Q: The target is a bacterial NIL domain-containing protein: MKTRLFLTFDKPSLDSPILSTLTSQFGLVFNIYGATVNEEVQFVALEIEGDEGAIRAAISYLQQRGVQVELRDS

The starting antibody Fv has a heavy chain (HC) and a light chain (LC), each numbered sequentially: VH: QVHLVQSGAEVKKPGASVKVSCKASGYSFIYYHMHWVRQAPGQRLEWMGWILPAIDKKRYSQKFQDRVTITRDTSASTAYMELSSLRSEDTAVYYCALVMDDFDGDIRDIWGQGTMVTVSS VL: DIVMTQSPDSLAVSLGERATINCKSSQNLYSSDFGKYLLAWYQQKPGQPPKLLFYWASTRASGVPDRFSGSGSGTDFTLTISSLQAEDVAVYYCHQYHNKQHTFGGGTKVEIK

Computed backbone of the complex, before any changes:
Amino acid sequence: MKTRLFLTFDKPSLDSPILSTLTSQFGLVFNIYGATVNEEVQFVALEIEGDEGAIRAAISYLQQRGVQVELRDS
Amino acid sequence: QVHLVQSGAEVKKPGASVKVSCKASGYSFIYYHMHWVRQAPGQRLEWMGWILPAIDKKRYSQKFQDRVTITRDTSASTAYMELSSLRSEDTAVYYCALVMDDFDGDIRDIWGQGTMVTVSS
Amino acid sequence: DIVMTQSPDSLAVSLGERATINCKSSQNLYSSDFGKYLLAWYQQKPGQPPKLLFYWASTRASGVPDRFSGSGSGTDFTLTISSLQAEDVAVYYCHQYHNKQHTFGGGTKVEIK
């Protein structure tokens, strides 16, 4: 299953690499197709591919860490 | 290759509004935030705000927040800055600008050519 | 609000000599989130839009000649042109973007003596 997400982070980067966790803990493949990461805003356009249950779990994980997640129709 | 092309000069009366357009080409418009900056003749630059087109996220300078509206049309790769309740002190060149970074390299800025807005009775 | 003060207002320098431009902020510009001072320098030639020279106080933007250097910390920042050339005649602005705010300095006009 492929899902496109817009991710907005409240703070630049405070701790462990959140995106690498998508692969290591959820087994998801991801591609970045747009980003703005600077002092004003941290925004990433992401496509993830994997098991539907793993995708839902990853979205919950991101939201629990304070990431704004917006689902996009592909 | 990246270009920002702004709408032409405008002459306005006090109390009117002006809407300046900035058409982008040569890059993925929605993924880079775009700034609006003005400069009155012989004066310093003033930052007005920015927009991130992908998510319609905006931030305005506190000085301008009650009079400025920044919008975009993603299908036209165009951003807009509208300033209302114009005064003579709003006479300035208005610029759109963006900053591009690559993940491995140098940062550069891209500016529109500027739009002269003259407010006079 | 953060106030930015540049000095001098204007500077006349002989070709090949050093030009030094100072910028002072009313608040420390260090960002712990980025580990950087959020200060930029711009060059503006007559009739042209500004061009970025430095960001993070001392990091060179693309295509900026080696004779330019940016330095400083805290509230005090310096732009230096080690050997002034004719094409360096311009107004130079510092710009703070700390704490999601944006303020430009008053500018320093550099001329050939």
């Amino acid at each position: 299953m492929k899902t496109r997400l817009f991710l907005t982070f409240d703070k630049p980067s405070l701790d462990s690499p959140i995106l690498s966790t998508l692969t290591s803990q959820f087994g998801l493949v991801f591609n970045i197709y747009g980003a703005t990461v600077n002092e004003e805003v941290q925004f990433v356009a992401l496509e993830i591919e994997g098991d539907e249950g793993a995708i839902r779990a990853a979205i919950s994980y991101l939201q629990q860490r304070g990431v704004q997640v917006e689902l996009r129709d592909s | 290759q990246v270009h920002l092309v702004q709408s032409g000069a405008e002459v306005k009366k006090p109390g009117a509004s002006v809407k300046v357009s900035c058409k982008a080409s040569g890059y993925s418009f929605i993924y880079y935030h775009m700034h609006w900056v003005r400069q009155a003749p012989g004066q310093r630059l003033e930052w007005m705000g920015w927009i991130l087109p992908a998510i319609d996220k905006k931030r305005y300078s506190q000085k301008f927040q009650d009079r400025v509206t920044i919008t975009r049309d993603t299908s036209a790769s165009t951003a807009y800055m509208e300033l209302s309740s114009l005064r003579s002190e709003d006479t300035a060149v208005y610029y759109c600008a963006l900053v591009m970074d690559d993940f491995d390299g140098d940062i550069r800025d891209i500016w529109g050519q500027g739009t002269m807005v003259t407010v006079s009775s | 609000d953060i106030v930015m003060t540049q000095s001098p207002d204007s500077l006349a320098v002989s070709l090949g000599e050093r030009a030094t431009i100072n910028c002072k902020s009313s608040q420390n510009l260090y960002s712990s989130d980025f580990g950087k001072y959020l200060l930029a320098w711009y060059q503006q030639k007559p009739g042209q839009p500004p061009k970025l020279l430095f960001y993070w106080a001392s990091t060179r933007a693309s295509g900026v000649p080696d004779r330019f250097s940016g330095s400083g910390s805290g509230t005090d920042f310096t732009l230096t042109i080690s050997s002034l050339q004719a094409e360096d005649v311009a107004v130079y602005y510092c710009h703070q973007y700390h704490n999601k705010q944006h303020t430009f300095g008053g500018g320093t006009k550099v001329e050939i003596k």

All structures and binding outcomes here are computed predictions, and none has been measured.

The first candidate changes HC phenylalanine 103 to leucine, at a CDR-H3 position with no steady target contact. What happens?

A: Predicted affinity is essentially unchanged, so the starting design remains the incumbent, the best so far. Leucine makes no steady contact either. A hydrogen bond from HC His33 to target Asn38 disappears, with no evident cost.

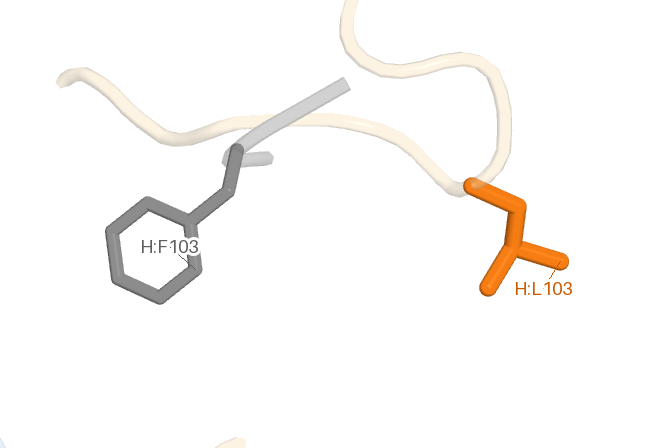
HC phenylalanine 103 to leucine, with the old side chain gray and the new one orange; target residues, blue in these close-ups, are too distant to appear here. Throughout, dashed lines are the polar contacts of just the one model drawn; only those that persist from model to model count as bonds in the text.

Q: HC Leu52, in CDR-H2, rests against target Val41 and Phe43. What about leucine 52 to arginine?

A: Predicted affinity decreases, and the mutation is dropped. No reliable pose emerges, so the new contacts are unknown. A long, charged side chain probably suits this hydrophobic patch poorly.

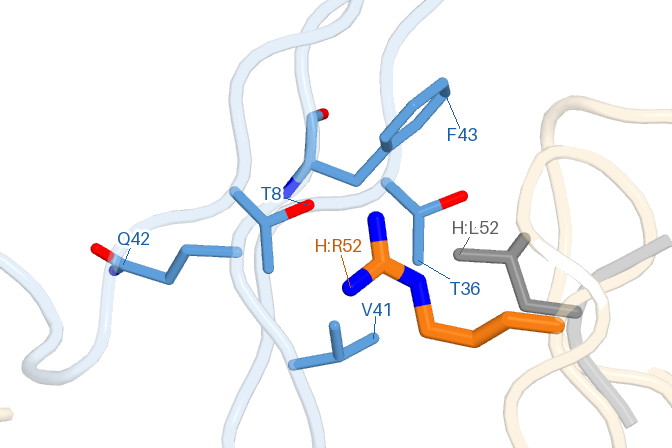
HC leucine 52 to arginine, with target Thr8, Thr36, Val41, Gln42 and Phe43.

Q: The next candidate pairs LC phenylalanine 34 to alanine with LC histidine 102 to phenylalanine. In CDR-L1, Phe34 touches target Pro12, Asn38 and Glu39, while His102 in CDR-L3 hydrogen-bonds to target Glu40. How does it fare?

A: The pair lowers predicted affinity and is not kept. The pose is uncertain. Alanine removes a broad contact surface and phenylalanine cannot make histidine's hydrogen bond, so either could be responsible.

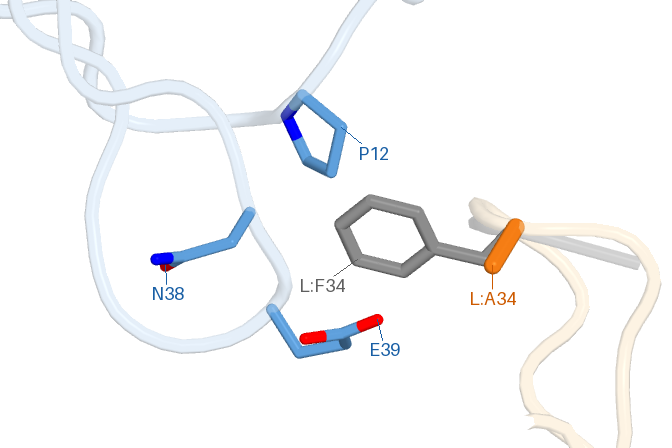
LC phenylalanine 34 to alanine, with target Pro12, Asn38 and Glu39.

Q: HC Lys57 grazes target Val41, and LC Asp33 lies against target Pro12. What follows from HC lysine 57 to aspartate with LC aspartate 33 to valine?

A: Predicted affinity decreases, leaving the incumbent in place. There is no dependable pose to inspect. Aspartate might be unwelcome near the target's acidic Glu39 and Glu40, but its effect cannot be separated from valine's.

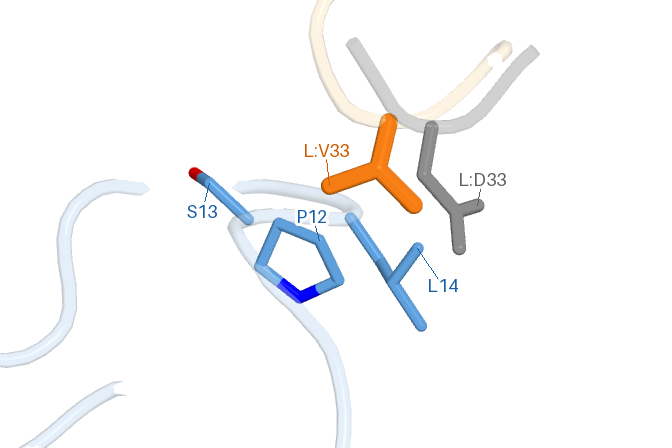
LC aspartate 33 to valine, with target Pro12, Ser13 and Leu14.

Q: Back at HC Leu52, beside target Val41 and Phe43, what does leucine 52 to tryptophan do?

A: This candidate is set aside because predicted affinity decreases. Its placement on the target is unresolved. Tryptophan is hydrophobic but bulky, and since arginine also loses here, the site may have room only for something near leucine's size.

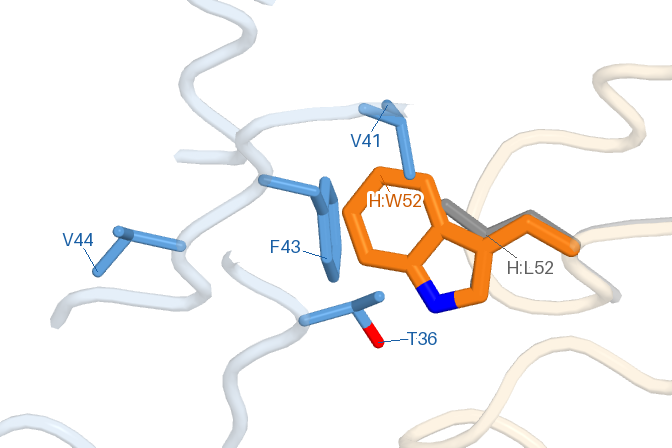
HC leucine 52 to tryptophan, with target Thr36, Val41, Phe43 and Val44.

Q: HC Tyr31, in CDR-H1, covers target Tyr33, Gly34, Phe43 and Ala45, and its backbone hydrogen-bonds to target Thr36. What about tyrosine 31 to aspartate?

A: Predicted affinity decreases, and tyrosine stays. The model cannot settle on a pose. A short, charged side chain is probably a poor substitute for a ring spread over largely nonpolar strand residues.

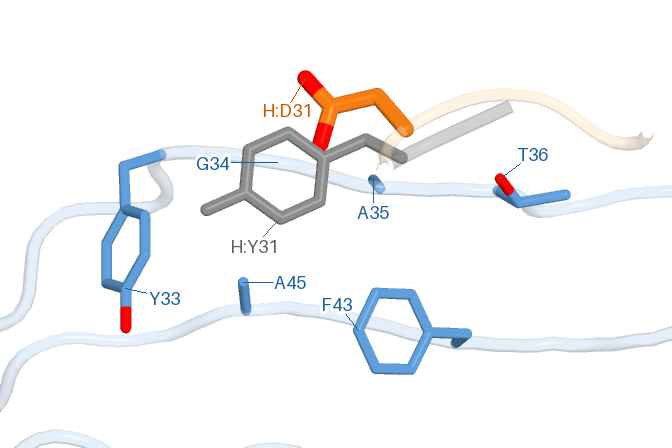
HC tyrosine 31 to aspartate, with target Tyr33, Gly34, Ala35, Thr36, Phe43 and Ala45.

Q: Nearby, HC His33 hydrogen-bonds to target Asn38. What comes of histidine 33 to phenylalanine?

A: Predicted affinity increases greatly, and this candidate becomes the incumbent. The new ring nestles against target Thr36, Val37, Asn38 and Val41. HC Leu52 now also reaches target Thr36, and LC Phe34 adds target Leu14 and Val37.

Several contacts go: the hydrogen bonds from HC Tyr31 to target Thr36 and from HC Trp50 to target Glu40, and the contact of HC Ile55 with target Phe6. Broader nonpolar packing appears to outweigh these losses, perhaps because exposed hydrogen bonds gain little over bonding to water.

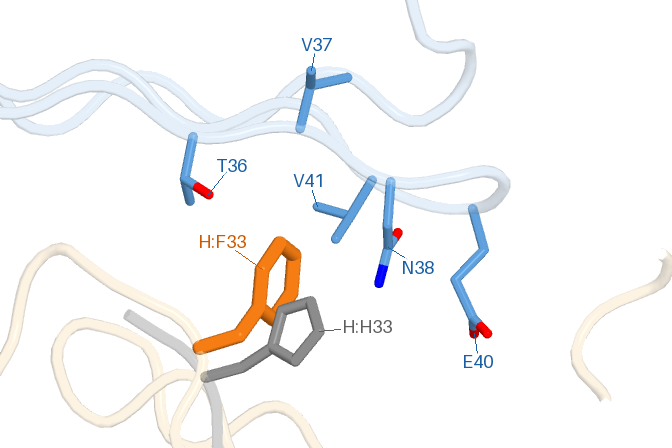
HC histidine 33 to phenylalanine, with target Thr36, Val37, Asn38, Glu40 and Val41.

Q: In this incumbent, HC Tyr31 touches target Phe6, Tyr33, Gly34, Phe43 and Ala45. How does tyrosine 31 to asparagine compare?

A: Predicted affinity decreases sharply, so it is discarded. Asparagine hydrogen-bonds to the backbone of target Tyr33 and still meets Gly34 and Phe43, but no longer lies against Phe6 or Ala45. Being neutral, it suggests that losing the ring is costly even when no charge is introduced.

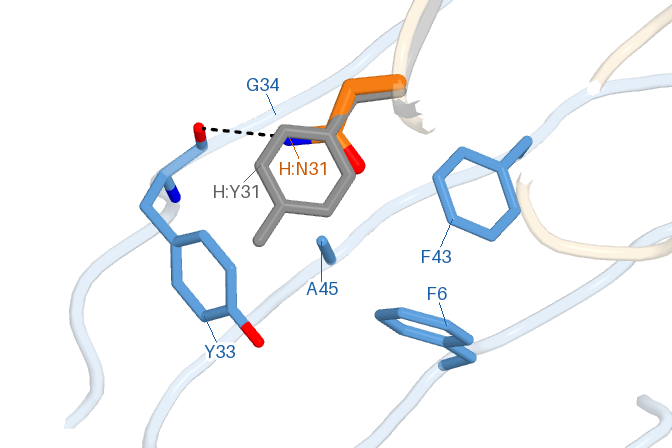
HC tyrosine 31 to asparagine, with target Phe6, Tyr33, Gly34, Phe43 and Ala45.

Q: In CDR-H2, HC Trp50 leans on target Glu40, and HC Ala54 on target Phe6 and Phe43. What about tryptophan 50 to arginine together with alanine 54 to phenylalanine?

A: A large decrease in predicted affinity rules the pair out, and no trustworthy pose results. Arginine could in principle pair with glutamate, but it gives up tryptophan's flat surface, while phenylalanine may crowd a space that fits alanine. Neither can be singled out.

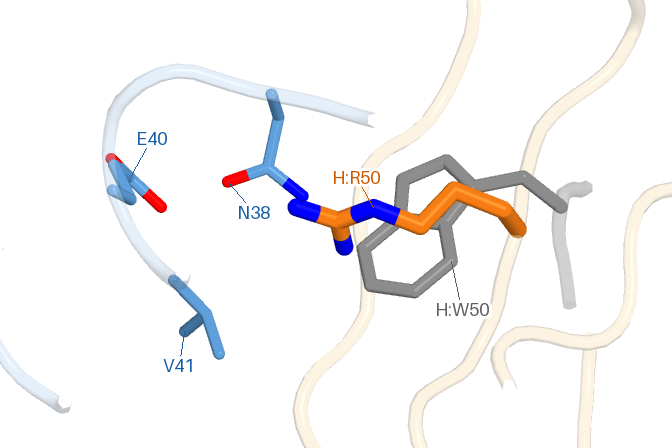
HC tryptophan 50 to arginine, with target Asn38, Glu40 and Val41.

Q: Another candidate combines HC tyrosine 31 to lysine with HC tyrosine 32 to proline. Tyr31 spans target Phe6, Tyr33, Gly34, Phe43 and Ala45, while Tyr32 only brushes target Tyr33 through Thr36. What is the result?

A: Predicted affinity decreases steeply, and the incumbent stands. Lysine touches target Tyr33 and Gly34 and hydrogen-bonds to that tyrosine's backbone, but leaves Phe6, Phe43 and Ala45. Proline makes no lasting contact. Lost aromatic coverage fits the earlier results at HC position 31, though proline may also distort the loop.

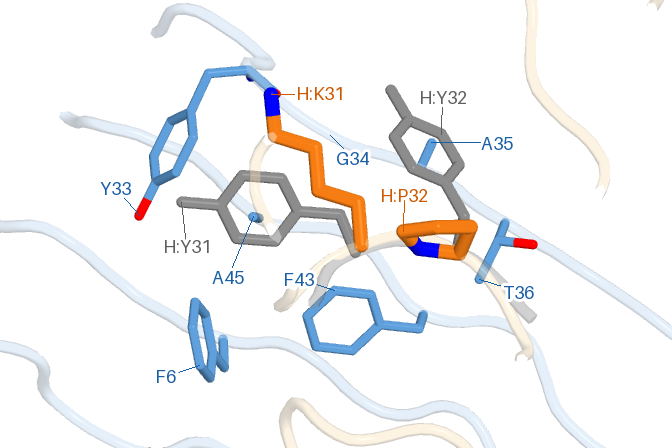
HC tyrosine 31 to lysine and tyrosine 32 to proline, with target Phe6, Tyr33, Gly34, Ala35, Thr36, Phe43 and Ala45.

Q: LC Phe34 contacts target Pro12, Leu14, Val37, Asn38 and Glu39. What does phenylalanine 34 to histidine do?

A: It decreases predicted affinity, so phenylalanine remains. Histidine keeps target Pro12 and Glu39 and hydrogen-bonds to the latter's backbone, but loses Leu14, Val37 and Asn38. Around target Glu39, LC Tyr97 and His102 gain contacts while LC Leu38 loses its contact and LC His98 its hydrogen bond. HC Leu52 also leaves target Thr36. The smaller, more polar ring probably covers the nonpolar residues less well.

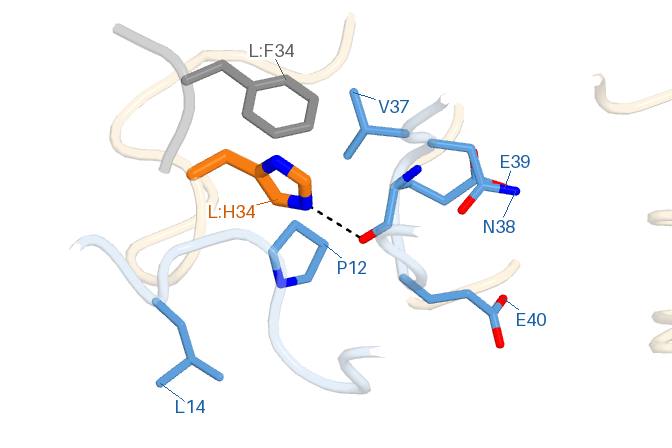
LC phenylalanine 34 to histidine, with target Pro12, Leu14, Val37, Asn38, Glu39 and Glu40.

Q: HC Phe33 sits against target Thr36, Val37, Asn38 and Val41. What about phenylalanine 33 to aspartate?

A: Predicted affinity decreases, and the mutation is not carried forward. Aspartate touches target Thr36, bonds to it through the backbone, and hydrogen-bonds to Asn38. The hydrogen bonds from HC Tyr31 to target Thr36 and HC Trp50 to target Glu40 return. However, contact with both target valines is gone, and LC Phe34 loses target Leu14. As with histidine here, polar bonds seem worth less than covering the valines.

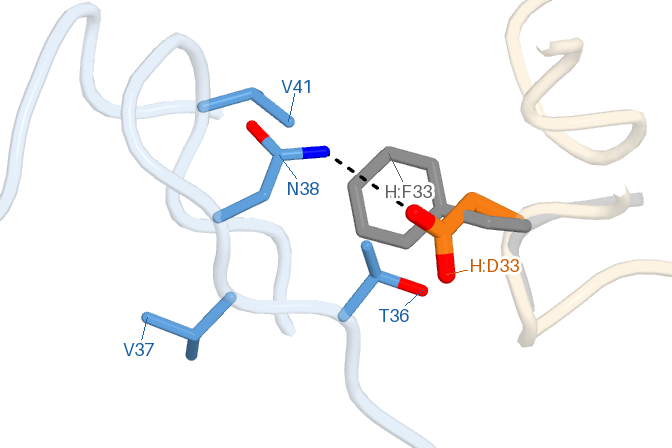
HC phenylalanine 33 to aspartate, with target Thr36, Val37, Asn38 and Val41.

Q: HC Arg59 lies along target Glu40 and forms a salt bridge with it, and LC Asn99 makes a backbone hydrogen bond with target Glu39. How do HC arginine 59 to lysine and LC asparagine 99 to histidine fare together?

A: The incumbent holds, as predicted affinity decreases. Lysine keeps the salt bridge without the accompanying packing, and the new histidine has no steady contact. At target Glu39, LC Leu38 loses its contact and LC His102 replaces LC His98 as a hydrogen-bond partner. HC Trp50 gains target Asn38. A poorer fit around the two glutamates is plausible, but either mutation could cause it.

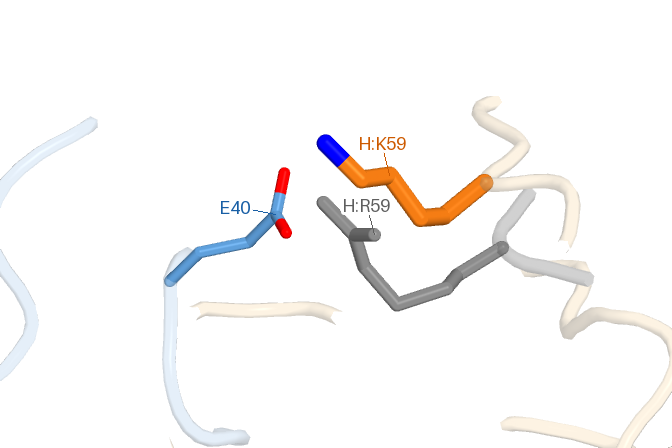
HC arginine 59 to lysine, with target Glu40.

Q: HC Asp101, in CDR-H3, just skims target Ala35, and LC Leu38, in CDR-L1, touches target Glu39. What about HC aspartate 101 to asparagine with LC leucine 38 to phenylalanine?

A: Predicted affinity increases, and both mutations join HC Phe33 in the new incumbent. Each new residue has the same partner as before, so the contacts do not explain the gain. Removing a negative charge may help against an acidic site, or the larger ring may fit better beside target Glu39. Neither mutation is tested alone.

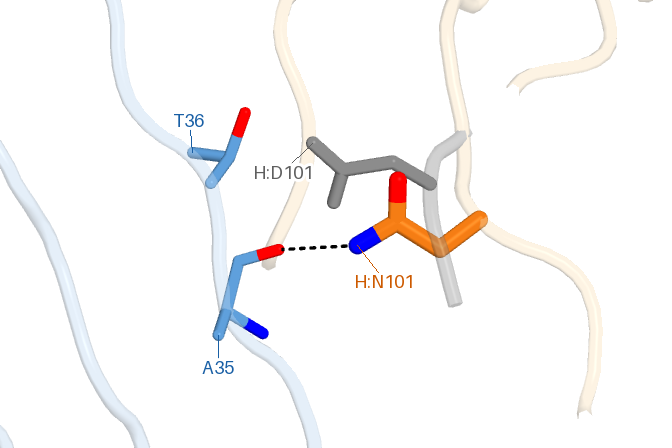
HC aspartate 101 to asparagine, with target Ala35 and Thr36.

Q: HC Tyr31 still covers target Phe6, Tyr33, Gly34, Phe43 and Ala45, and LC His98 both touches and hydrogen-bonds to target Glu39. What happens with HC tyrosine 31 to asparagine plus LC histidine 98 to methionine?

A: There is a large decrease in predicted affinity, and neither is kept. Asparagine makes only glancing contacts, and methionine scarcely reaches target Glu39. LC Ser31 loses its hydrogen bond to that glutamate, and LC Phe34 loses target Asn38. The asparagine mutation is very costly alone in the previous incumbent, so it may account for much of this, and methionine's share is unknown.

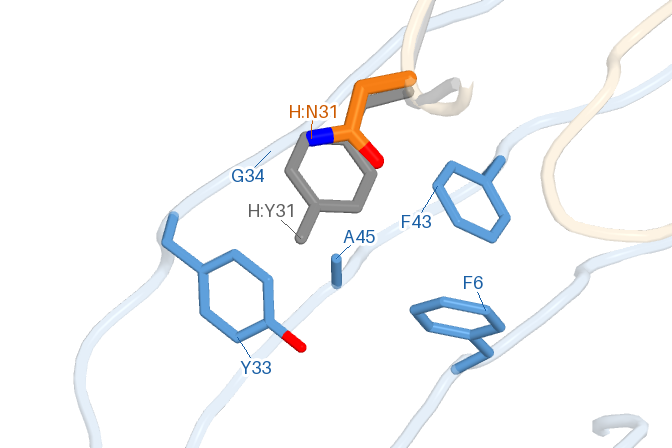
HC tyrosine 31 to asparagine, with target Phe6, Tyr33, Gly34, Phe43 and Ala45.

Q: Which design is best overall?

A: It is the one carrying HC histidine 33 to phenylalanine, HC aspartate 101 to asparagine and LC leucine 38 to phenylalanine. Its predicted affinity is far above the start's, and its interface is modelled with confidence.

Its sequence is: VH: QVHLVQSGAEVKKPGASVKVSCKASGYSFIYYFMHWVRQAPGQRLEWMGWILPAIDKKRYSQKFQDRVTITRDTSASTAYMELSSLRSEDTAVYYCALVMNDFDGDIRDIWGQGTMVTVSS VL: DIVMTQSPDSLAVSLGERATINCKSSQNLYSSDFGKYFLAWYQQKPGQPPKLLFYWASTRASGVPDRFSGSGSGTDFTLTISSLQAEDVAVYYCHQYHNKQHTFGGGTKVEIK

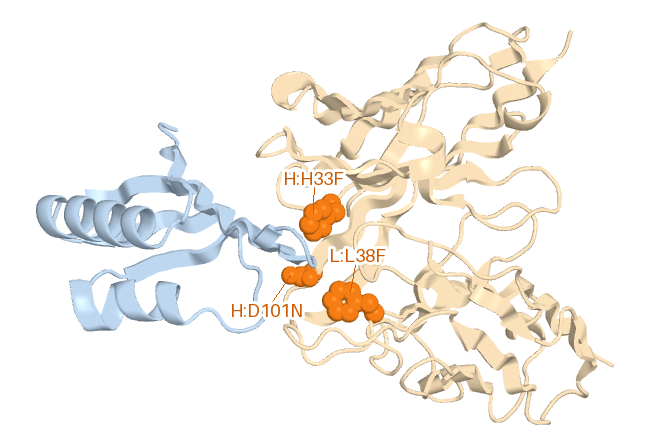
The whole final complex, with the target pale blue, the binder pale orange and side chains that differ from the start as orange spheres.

Q: What does this target want from a binder?

A: The predictions favor aromatic rings at three positions: tyrosine at HC 31 over the target strands around Phe6, Tyr33 and Phe43, phenylalanine at HC 33 against target Thr36, Val37, Asn38 and Val41, and phenylalanine at LC 34 by target Pro12, Leu14 and Val37. At HC 52, next to target Phe43, they favor leucine over larger side chains.

The best design also meets target Glu40 with HC Arg59, and target Glu39 with hydrogen bonds from LC Ser31, His98 and Asn99. The evidence for keeping these, like that for HC Asn101 and LC Phe38, is less direct, since none is changed alone.

Above all, the predictions argue against trading the three rings for polar or charged side chains, even when the exchange adds a hydrogen bond.